Designing a minibinder against a DinB-like protein

The binder covers a patch of helices and adjoining loops on a DinB-like domain-containing protein from Bacteroidota, a surface that mixes hydrophobic, polar and charged side chains. The structures and binding outcomes described here all come from computation, not from measurement.

Target sequence: MKKVAKENLIQLSGMLQLISKEQYTQNSEILSGSSVGQHIRHILEFYLLLVSGSFSGIISYDKRQRDKQIEENPLIALETIDRLLKGIDTLDLGQTVKFEGDFTTDGSHDNFTASSVGRELAYCIEHSIHHQAIIKAGLIGLGLSALTDEDFGVAYSTIRYRKNQCAQ

Starting binder, 66 residues: SREEKLRILLQVADQQFPGPDKDFVHRQIREIVAAGGRPPPRLADIIDDETRSFLEVVVEILQGFR

Predicted complex (target, then binder):
């Protein structure tokens, strides 16, 4: 699972090395005015909260910082990924954690659910794939489809299906 | 435009679903676009996680969430 998460982050880095700051922050009509940068920030902040929450024992994706530097600067996003690659190596996937759910609307902290670092890492990977598909649609709408390959935002089970078609 | 969104969504779907489910996925996308982004009534009943997740992306793009 750590290998899958790191490959996912490396795939993001490949696109980020090619995109300009102007392209990264450009508002997309297809994405209802959001930018590629906003979706990248969403992906990376979930991973950041997982890594920090593994140290504290509590994971809450509602407490993300909404860091505009990550959203506005692809070089900052690349630096963030470099930190995440190291942070993921430190994870103990069997470690139990408390997950703070979305049902806390008034600041109540009674909505903790037992989880594990490994379960939350799997969630971060699925969350990334979801937003990568959105990013891909936005890049096509901006005329920038060359910045990604066909596997960008594709679930690993679909990639295995493509490789195994002749083996059936 | 709605037509442009449809073309782009079908293009992304072809990259995501190269197997036998392609016609089903295309039909669902056309129905969601025709309904103005309304999710299909049986979206949660789709057993294939990847198909369900992508159709949720289609709904999100068309409804303008986030």
């Amino acid at each position: 699972m750590k290998k899958v998460a790191k490959e996912n982050l490396i795939q993001l880095s490949g696109m980020l090395q090619l995109i300009s700051k102007e392209q990264y922050t450009q508002n997309s009509e297809i994405l209802s005015g959001s930018s590629v940068g906003q979706h990248i920030r969403h992906i990376l902040e979930f991973y950041l909260l997982l890594v920090s929450g593994s140290f504290s024992g509590i994971i809450s994706y509602d407490k993300r910082q909404r860091d505009k530097q990550i959203e506005e600067n692809p070089l900052i996003a690349l630096e963030t990924i470099d930190r995440l690659l190291k942070g993921i190596d430190t994870l103990d996937l069997g470690q139990t954690v408390k997950f703070e759910g979305d049902f806390t609307t008034d600041g109540s902290h009674d909505n903790f659910t037992a989880s594990s670092v490994g379960r939350e890492l799997a969630y971060c990977i699925e969350h990334s794939i979801h937003h990568q598909a959105i990013i891909k649609a936005g890049l096509i709408g901006l005329g920038l489809s060359a910045l990604t390959d066909e596997d960008f935002g594709v679930a690993y089970s679909t990639i295995r299906y493509r490789k195994n078609q002749c083996a059936q | 435009s709605r037509e442009e969104k449809l073309r782009i969504l079908l293009q992304v779907a072809d990259q995501q679903f190269p197997g036998p489910d392609k016609d089903f996925v295309h039909r669902q996308i056309r129905e969601i676009v025709a309904a103005g982004g309304r999710p299909p009534p049986r979206l949660a009943d789709i057993i294939d996680d990847e198909t369900r997740s992508f159709l949720e992306v289609v709904v999100e793009i068309l409804q303008g969430f986030r």

At the start, the binder's first helix lies against target Ile30, Lys136, Ala137 and Ile140, while its third helix covers target His130, Ala133 and Ile134. Each mutant is made from, and compared with, the best design so far, called the reference. All substitutions are in the binder.

1. What does F65P do in the loop at the binder's C-terminus? The mutant is predicted to bind better and becomes the reference. Phe65 has no consistent contact with the target, whereas Pro65 rests against target Ser32. Elsewhere, binder Ser53 gains a hydrogen bond to target His130, and binder Gln15 and Pro18 now pack against target Lys136 and Thr158, respectively. These distant changes suggest that the whole binder settles a little differently.

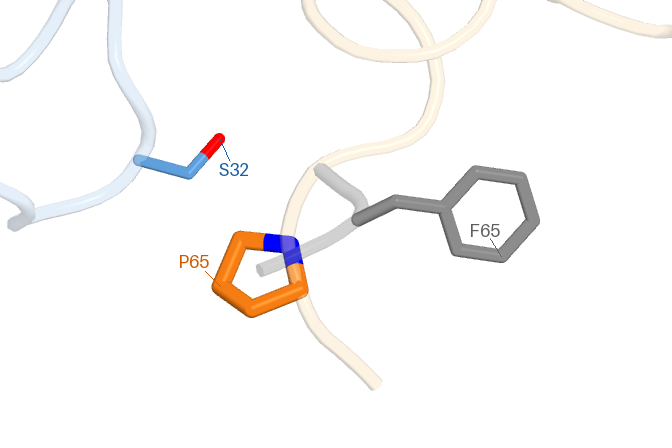
F65P beside target Ser32, with the old side chain in gray, the new one in orange and target residues in blue. In every panel, a dashed line is a polar contact in that particular model; the text goes by what most predictions agree on, which may be fewer bonds.

2. How does the binder fare with S1N, I8Q and I61W together? Computed binding goes down sharply, and the reference stays. The mutant cannot be placed reliably on the target, so its contacts are unknown. In the reference, Ser1 hydrogen-bonds to target Glu29, Ile8 packs against target Ile30, Ala137 and Ile140, and Ile61 grazes target Ile30, Leu31, Ser32 and Ala137. A polar glutamine on a hydrophobic patch and a bulky tryptophan are both plausible causes, but neither is tested alone.

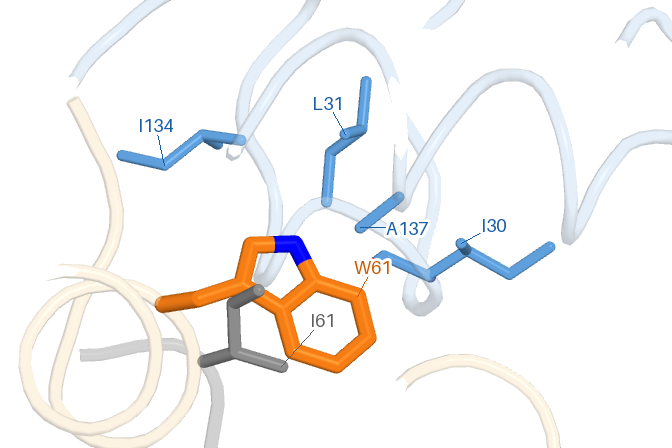
I61W with target Ile30, Leu31, Ile134 and Ala137.

3. What follows from P18D, in the loop after the first helix? It is a predicted gain and is carried forward. Pro18 packs against target Thr158, while Asp18 instead forms a salt bridge with target Arg162. A negative charge within reach of that arginine probably offers more than the proline's packing does.

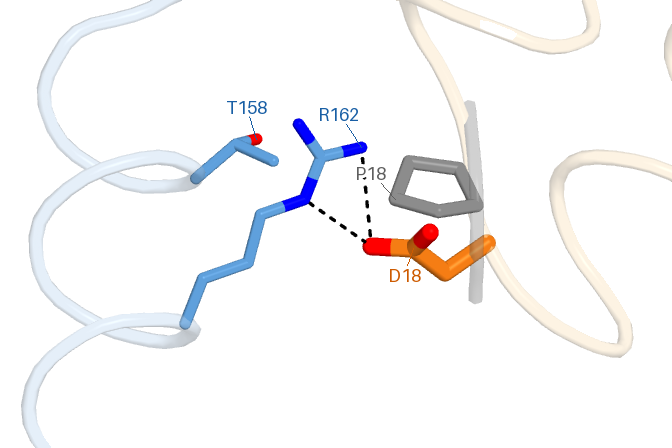
P18D near target Thr158 and Arg162.

4. What is the effect of combining D49E, E56R and G64L? The set is expected to hurt and is dropped. Glu49, like the aspartate before it, sits near the similarly charged target Glu126. Position 56 only brushes target His130 with either side chain, and Leu64 packs against target Ser32, which glycine hardly reaches. Meanwhile, binder Ser53 loses its hydrogen bonding to His130. That may outweigh the added packing, though no single substitution can be blamed.

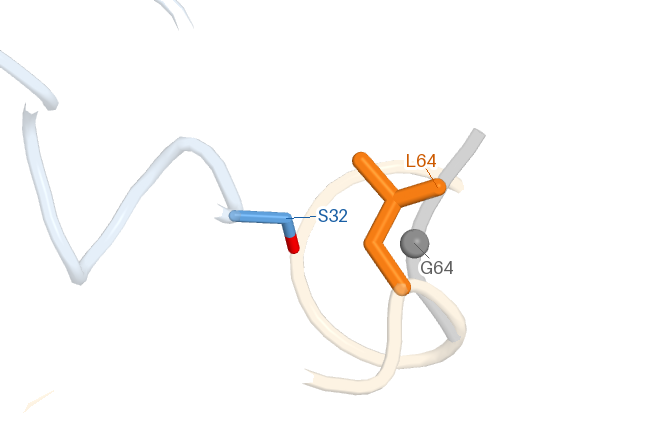
G64L next to target Ser32.

5. Where do D18E, E56Y and V57I leave the design? This mutant is a far poorer predicted binder and is not kept. Glu18 preserves the salt bridge to target Arg162, and Tyr56 makes no lasting contact. Val57 packs against target His130, Ala133 and Ile134, but Ile57 retains only His130. Binder Ser53 again loses its hydrogen bonding to His130, and binder Asp49 is no longer close to target Glu126. The larger residue at 57 may push the third helix out of place, although the companion substitutions could contribute.

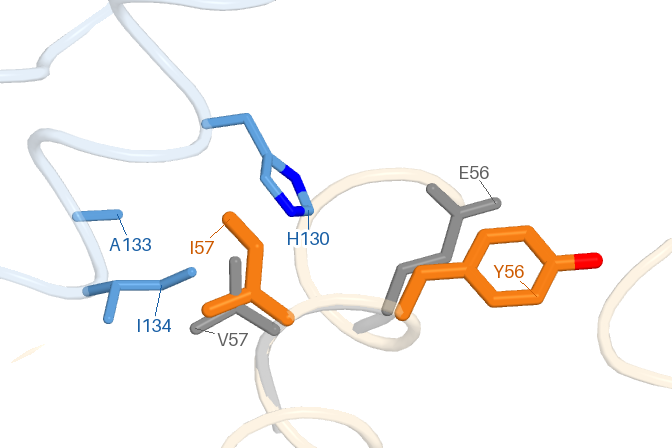
V57I and E56Y with target His130, Ala133 and Ile134.

6. What happens with Q15T, in the first helix? Predicted binding is essentially unchanged, so the reference stands. Threonine gives up the glutamine's packing against target Lys136 and Glu150, but keeps the hydrogen bond to Lys136 and the backbone hydrogen bond to target Arg162. The packing therefore seems dispensable as long as the polar contacts remain.

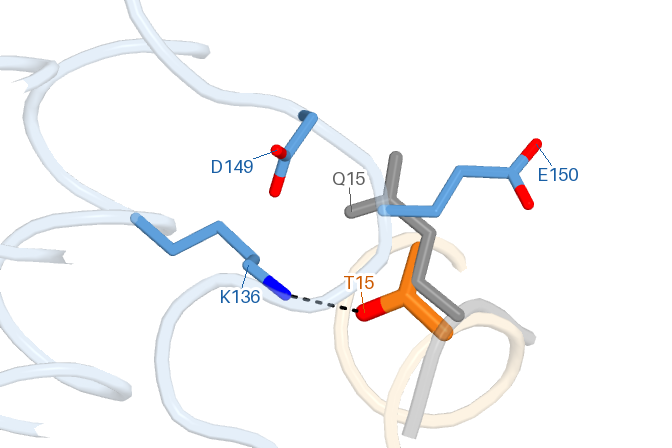
Q15T among target Lys136, Asp149 and Glu150.

7. How does the swap of isomers I61L turn out? The mutant is predicted to bind worse and is set aside. Both side chains pack against target Leu31, and Leu61 adds a backbone hydrogen bond to target Ser32. Binder Glu4 also comes near target Glu29, a pairing of like charges. The contacts do not clearly explain the loss, but isoleucine's shape may simply fit this spot better.

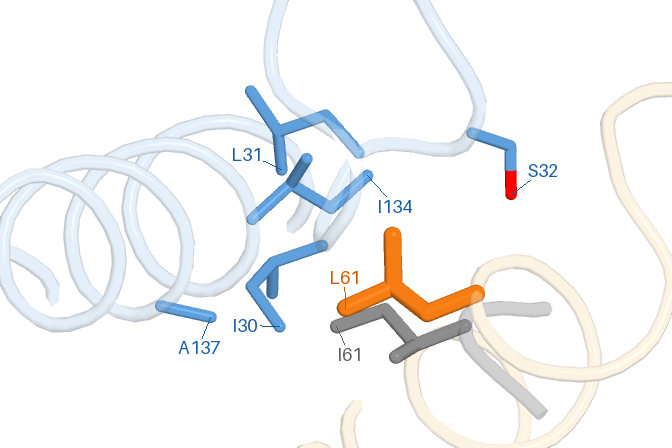
I61L with target Ile30, Leu31, Ser32, Ile134 and Ala137.

8. What comes of shortening an acidic side chain in the third helix with E50D? Computed binding stays about level, and the reference keeps Glu50. Either residue packs against target Ala155 and hydrogen-bonds to target Ser157, so this site appears to accept both lengths. Binder Glu4 approaches target Glu29 here too, which suggests that this pairing alone costs little.

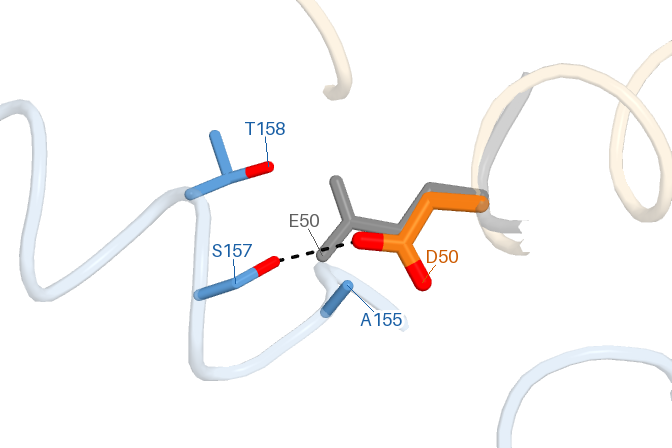
E50D beside target Ala155, Ser157 and Thr158.

9. And what of the same shortening further along that helix, E60D? The result is a predicted loss, so Glu60 stays. Asp60 still hydrogen-bonds to target His130, and the only other difference is that binder Glu4 again lies near target Glu29. The contacts leave the result unexplained. Aspartate may reach the histidine with poorer geometry, and it is generally less comfortable in a helix than glutamate.

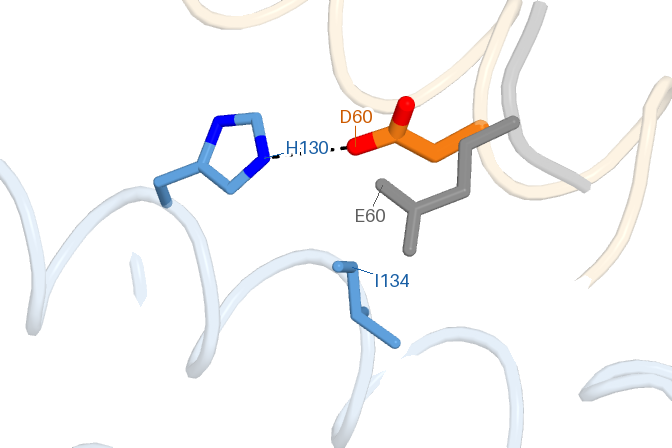
E60D near target His130 and Ile134.

10. How does the larger side chain of V12L affect the first helix's contact? It is expected to hurt, and valine is retained. Leu12 keeps the valine's packing against target Lys136 and Ala137 and adds Ile140. Binder Ser1 and Glu60 also gain contacts, with target Glu29 and Ile134, respectively. However, binder Gln15 stops packing against Lys136, binder Gln16 loses its hydrogen bond to the backbone of target Gly153, and the salt bridge from binder Asp18 to target Arg162 disappears. The extra bulk probably levers the end of the helix and its loop away.

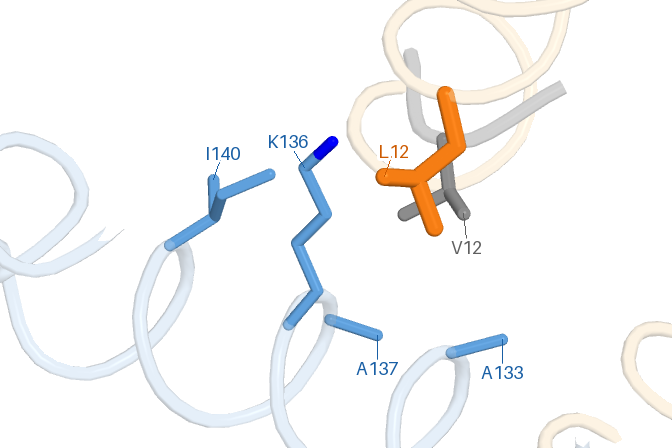
V12L with target Ala133, Lys136, Ala137 and Ile140.

11. What do Q11E, Q15T and E56S do as a group? Computed binding goes down, and the mutant is discarded. Glu11 packs against target Ile140 as glutamine does, Thr15 keeps its hydrogen bonds while shedding packing, and Ser56 remains at the fringe of target His130. Binder Ser53 loses its backbone hydrogen bond to His130, and binder Ile61 no longer packs against target Leu31. Since Q15T alone is neutral, suspicion falls on the other two substitutions or on the combination.

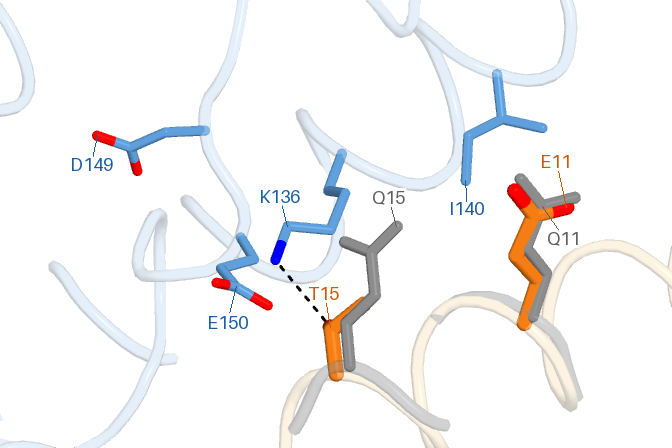
Q15T and Q11E with target Lys136, Ile140, Asp149 and Glu150.

12. What is the outcome of S1G, Q11R and D49R? The mutant is a better predicted binder and takes over as the reference. Arg49 forms a salt bridge with target Glu126, where Asp49 faces a like charge. Arg11 keeps the packing against target Ile140 and adds a hydrogen bond to target Ser145. Gly1 just grazes target Glu29, which Ser1 does not steadily contact in the previous reference, and binder Glu4 is again near that residue. Both arginines offer sensible explanations, but their shares cannot be separated.

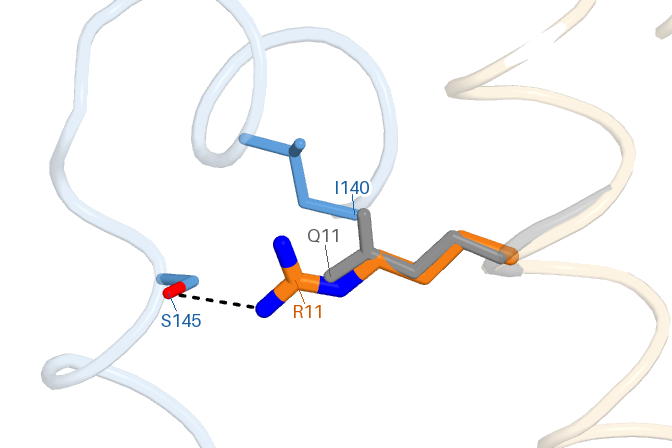
Q11R beside target Ile140 and Ser145.

13. How does the third helix respond to F54N, E56P and I61L? The predicted loss is large, and none of them is kept. No dependable bound arrangement emerges for this mutant. In the reference, Phe54 packs against target Ala133, Glu56 skims target His130 and Ile61 packs against target Leu31. Asparagine removes a large hydrophobic side chain, proline tends to break a helix, and I61L is already unfavorable alone, so any of them could contribute.

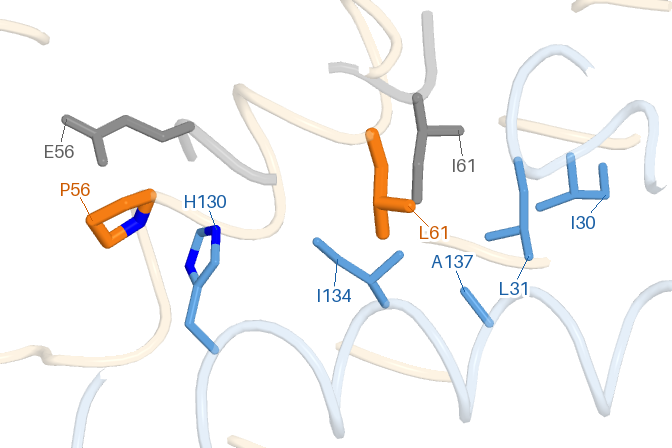
I61L and E56P with target Ile30, Leu31, His130, Ile134 and Ala137.

14. What results from Q15T together with L62M and P65R? The combination is expected to help, and it becomes the reference. Thr15 again keeps the hydrogen bonds to target Lys136 and Arg162 without the glutamine's packing. Neither leucine nor methionine at 62 steadily touches the target. Arg65 lightly brushes target Leu31 and Ser32, where Pro65 by now only grazes Ser32. These small changes do not account for the gain. Q15T is neutral alone in an earlier reference, so the C-terminal substitutions may matter, but neither is isolated.

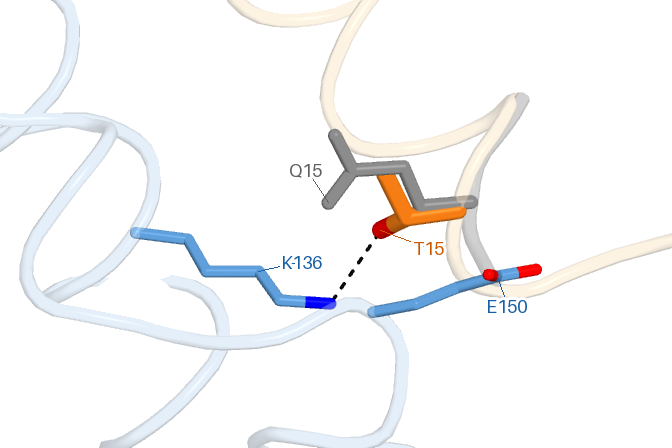
Q15T near target Lys136 and Glu150.

15. What difference does I8L make within the first helix? The mutant is predicted to bind far worse, and Ile8 stays. Leucine packs against the same target residues, Ile30, Ala137 and Ile140. Binder Gln16 even gains a hydrogen bond to target Lys136, binder Arg66 packs against target Ser32, and binder Glu4 moves off target Glu29. Nothing in these contacts explains such a drop. A likely inference is that the patch needs isoleucine's particular branching, beyond mere hydrophobicity.

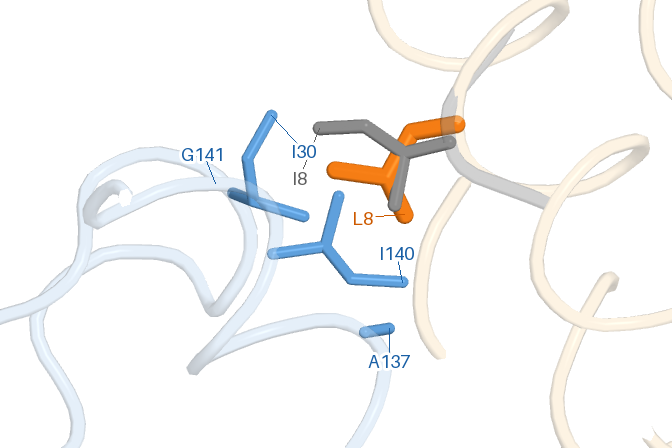
I8L with target Ile30, Ala137, Ile140 and Gly141.

16. What does F17L do in the loop after the first helix? Computed binding goes down, so phenylalanine remains. Either residue makes only glancing contact with target Arg162. Binder Gln16 picks up contacts with target Lys136 and the backbone of target Phe152, but binder Ser53 loses its hydrogen bonding to target His130, and binder Gly64 loses its backbone hydrogen bond to target Ser32. Phe17 may help hold the binder's shape, so that replacing it disturbs distant contacts.

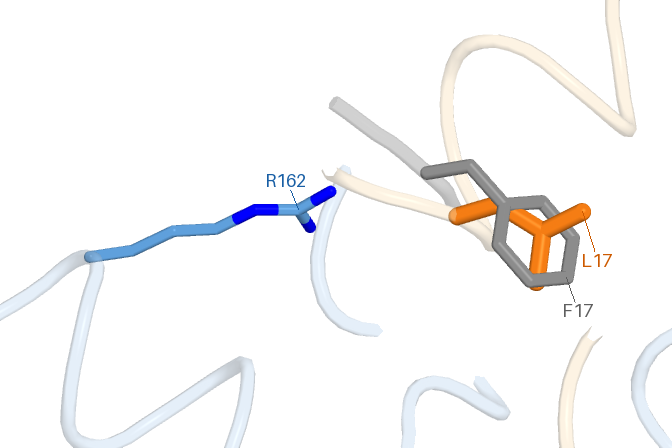
F17L next to target Arg162.

The best design overall is mutant 14, which is predicted to bind far better than the starting binder and has a confidently modelled interface. Relative to the start, it carries S1G, Q11R, Q15T, P18D, D49R, L62M and F65R, the last by way of proline.

Final sequence: GREEKLRILLRVADTQFDGPDKDFVHRQIREIVAAGGRPPPRLADIIDRETRSFLEVVVEIMQGRR

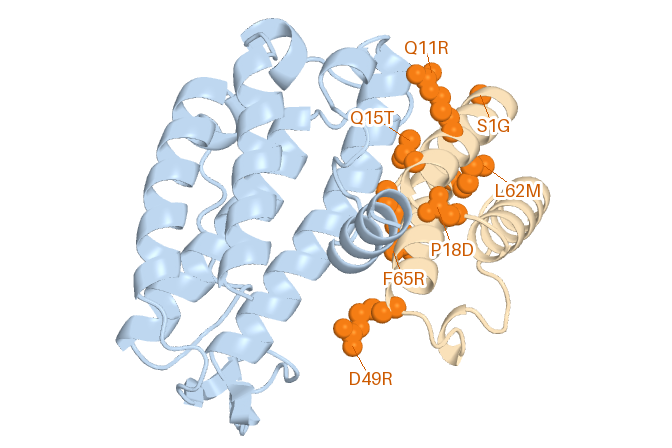
The whole final complex, with the target in pale blue, the binder in pale orange and side chains that differ from the start as orange spheres.

For this target, the predictions favor a closely fitted hydrophobic center. Binder Ile8 belongs against target Ile30, Ala137 and Ile140, binder Val12 against target Lys136 and Ala137, and binder Ile61 against target Leu31. Leucine is poorer at each, most severely at position 8. Binder Phe54 and Val57 cover the area around target Ala133 and seem worth keeping, though they are changed only in combinations.

Around that center, the predictions favor complementary charges and hydrogen bonds. Binder Asp18 pairs with target Arg162 and, with less certain individual credit, binder Arg49 pairs with target Glu126 and binder Arg11 reaches target Ser145. Target His130 is best served by binder Ser53 and Glu60, with glutamate preferred over aspartate. Position 15 accepts glutamine or threonine, position 50 accepts either acid, and position 17 does better with phenylalanine than leucine.

The predictions argue against extra bulk at position 12, against treating isoleucine and leucine as interchangeable, and against changes that loosen binder Ser53 from target His130. A proline within the third helix or a polar residue on the hydrophobic face also looks risky, though the evidence comes only from combined substitutions.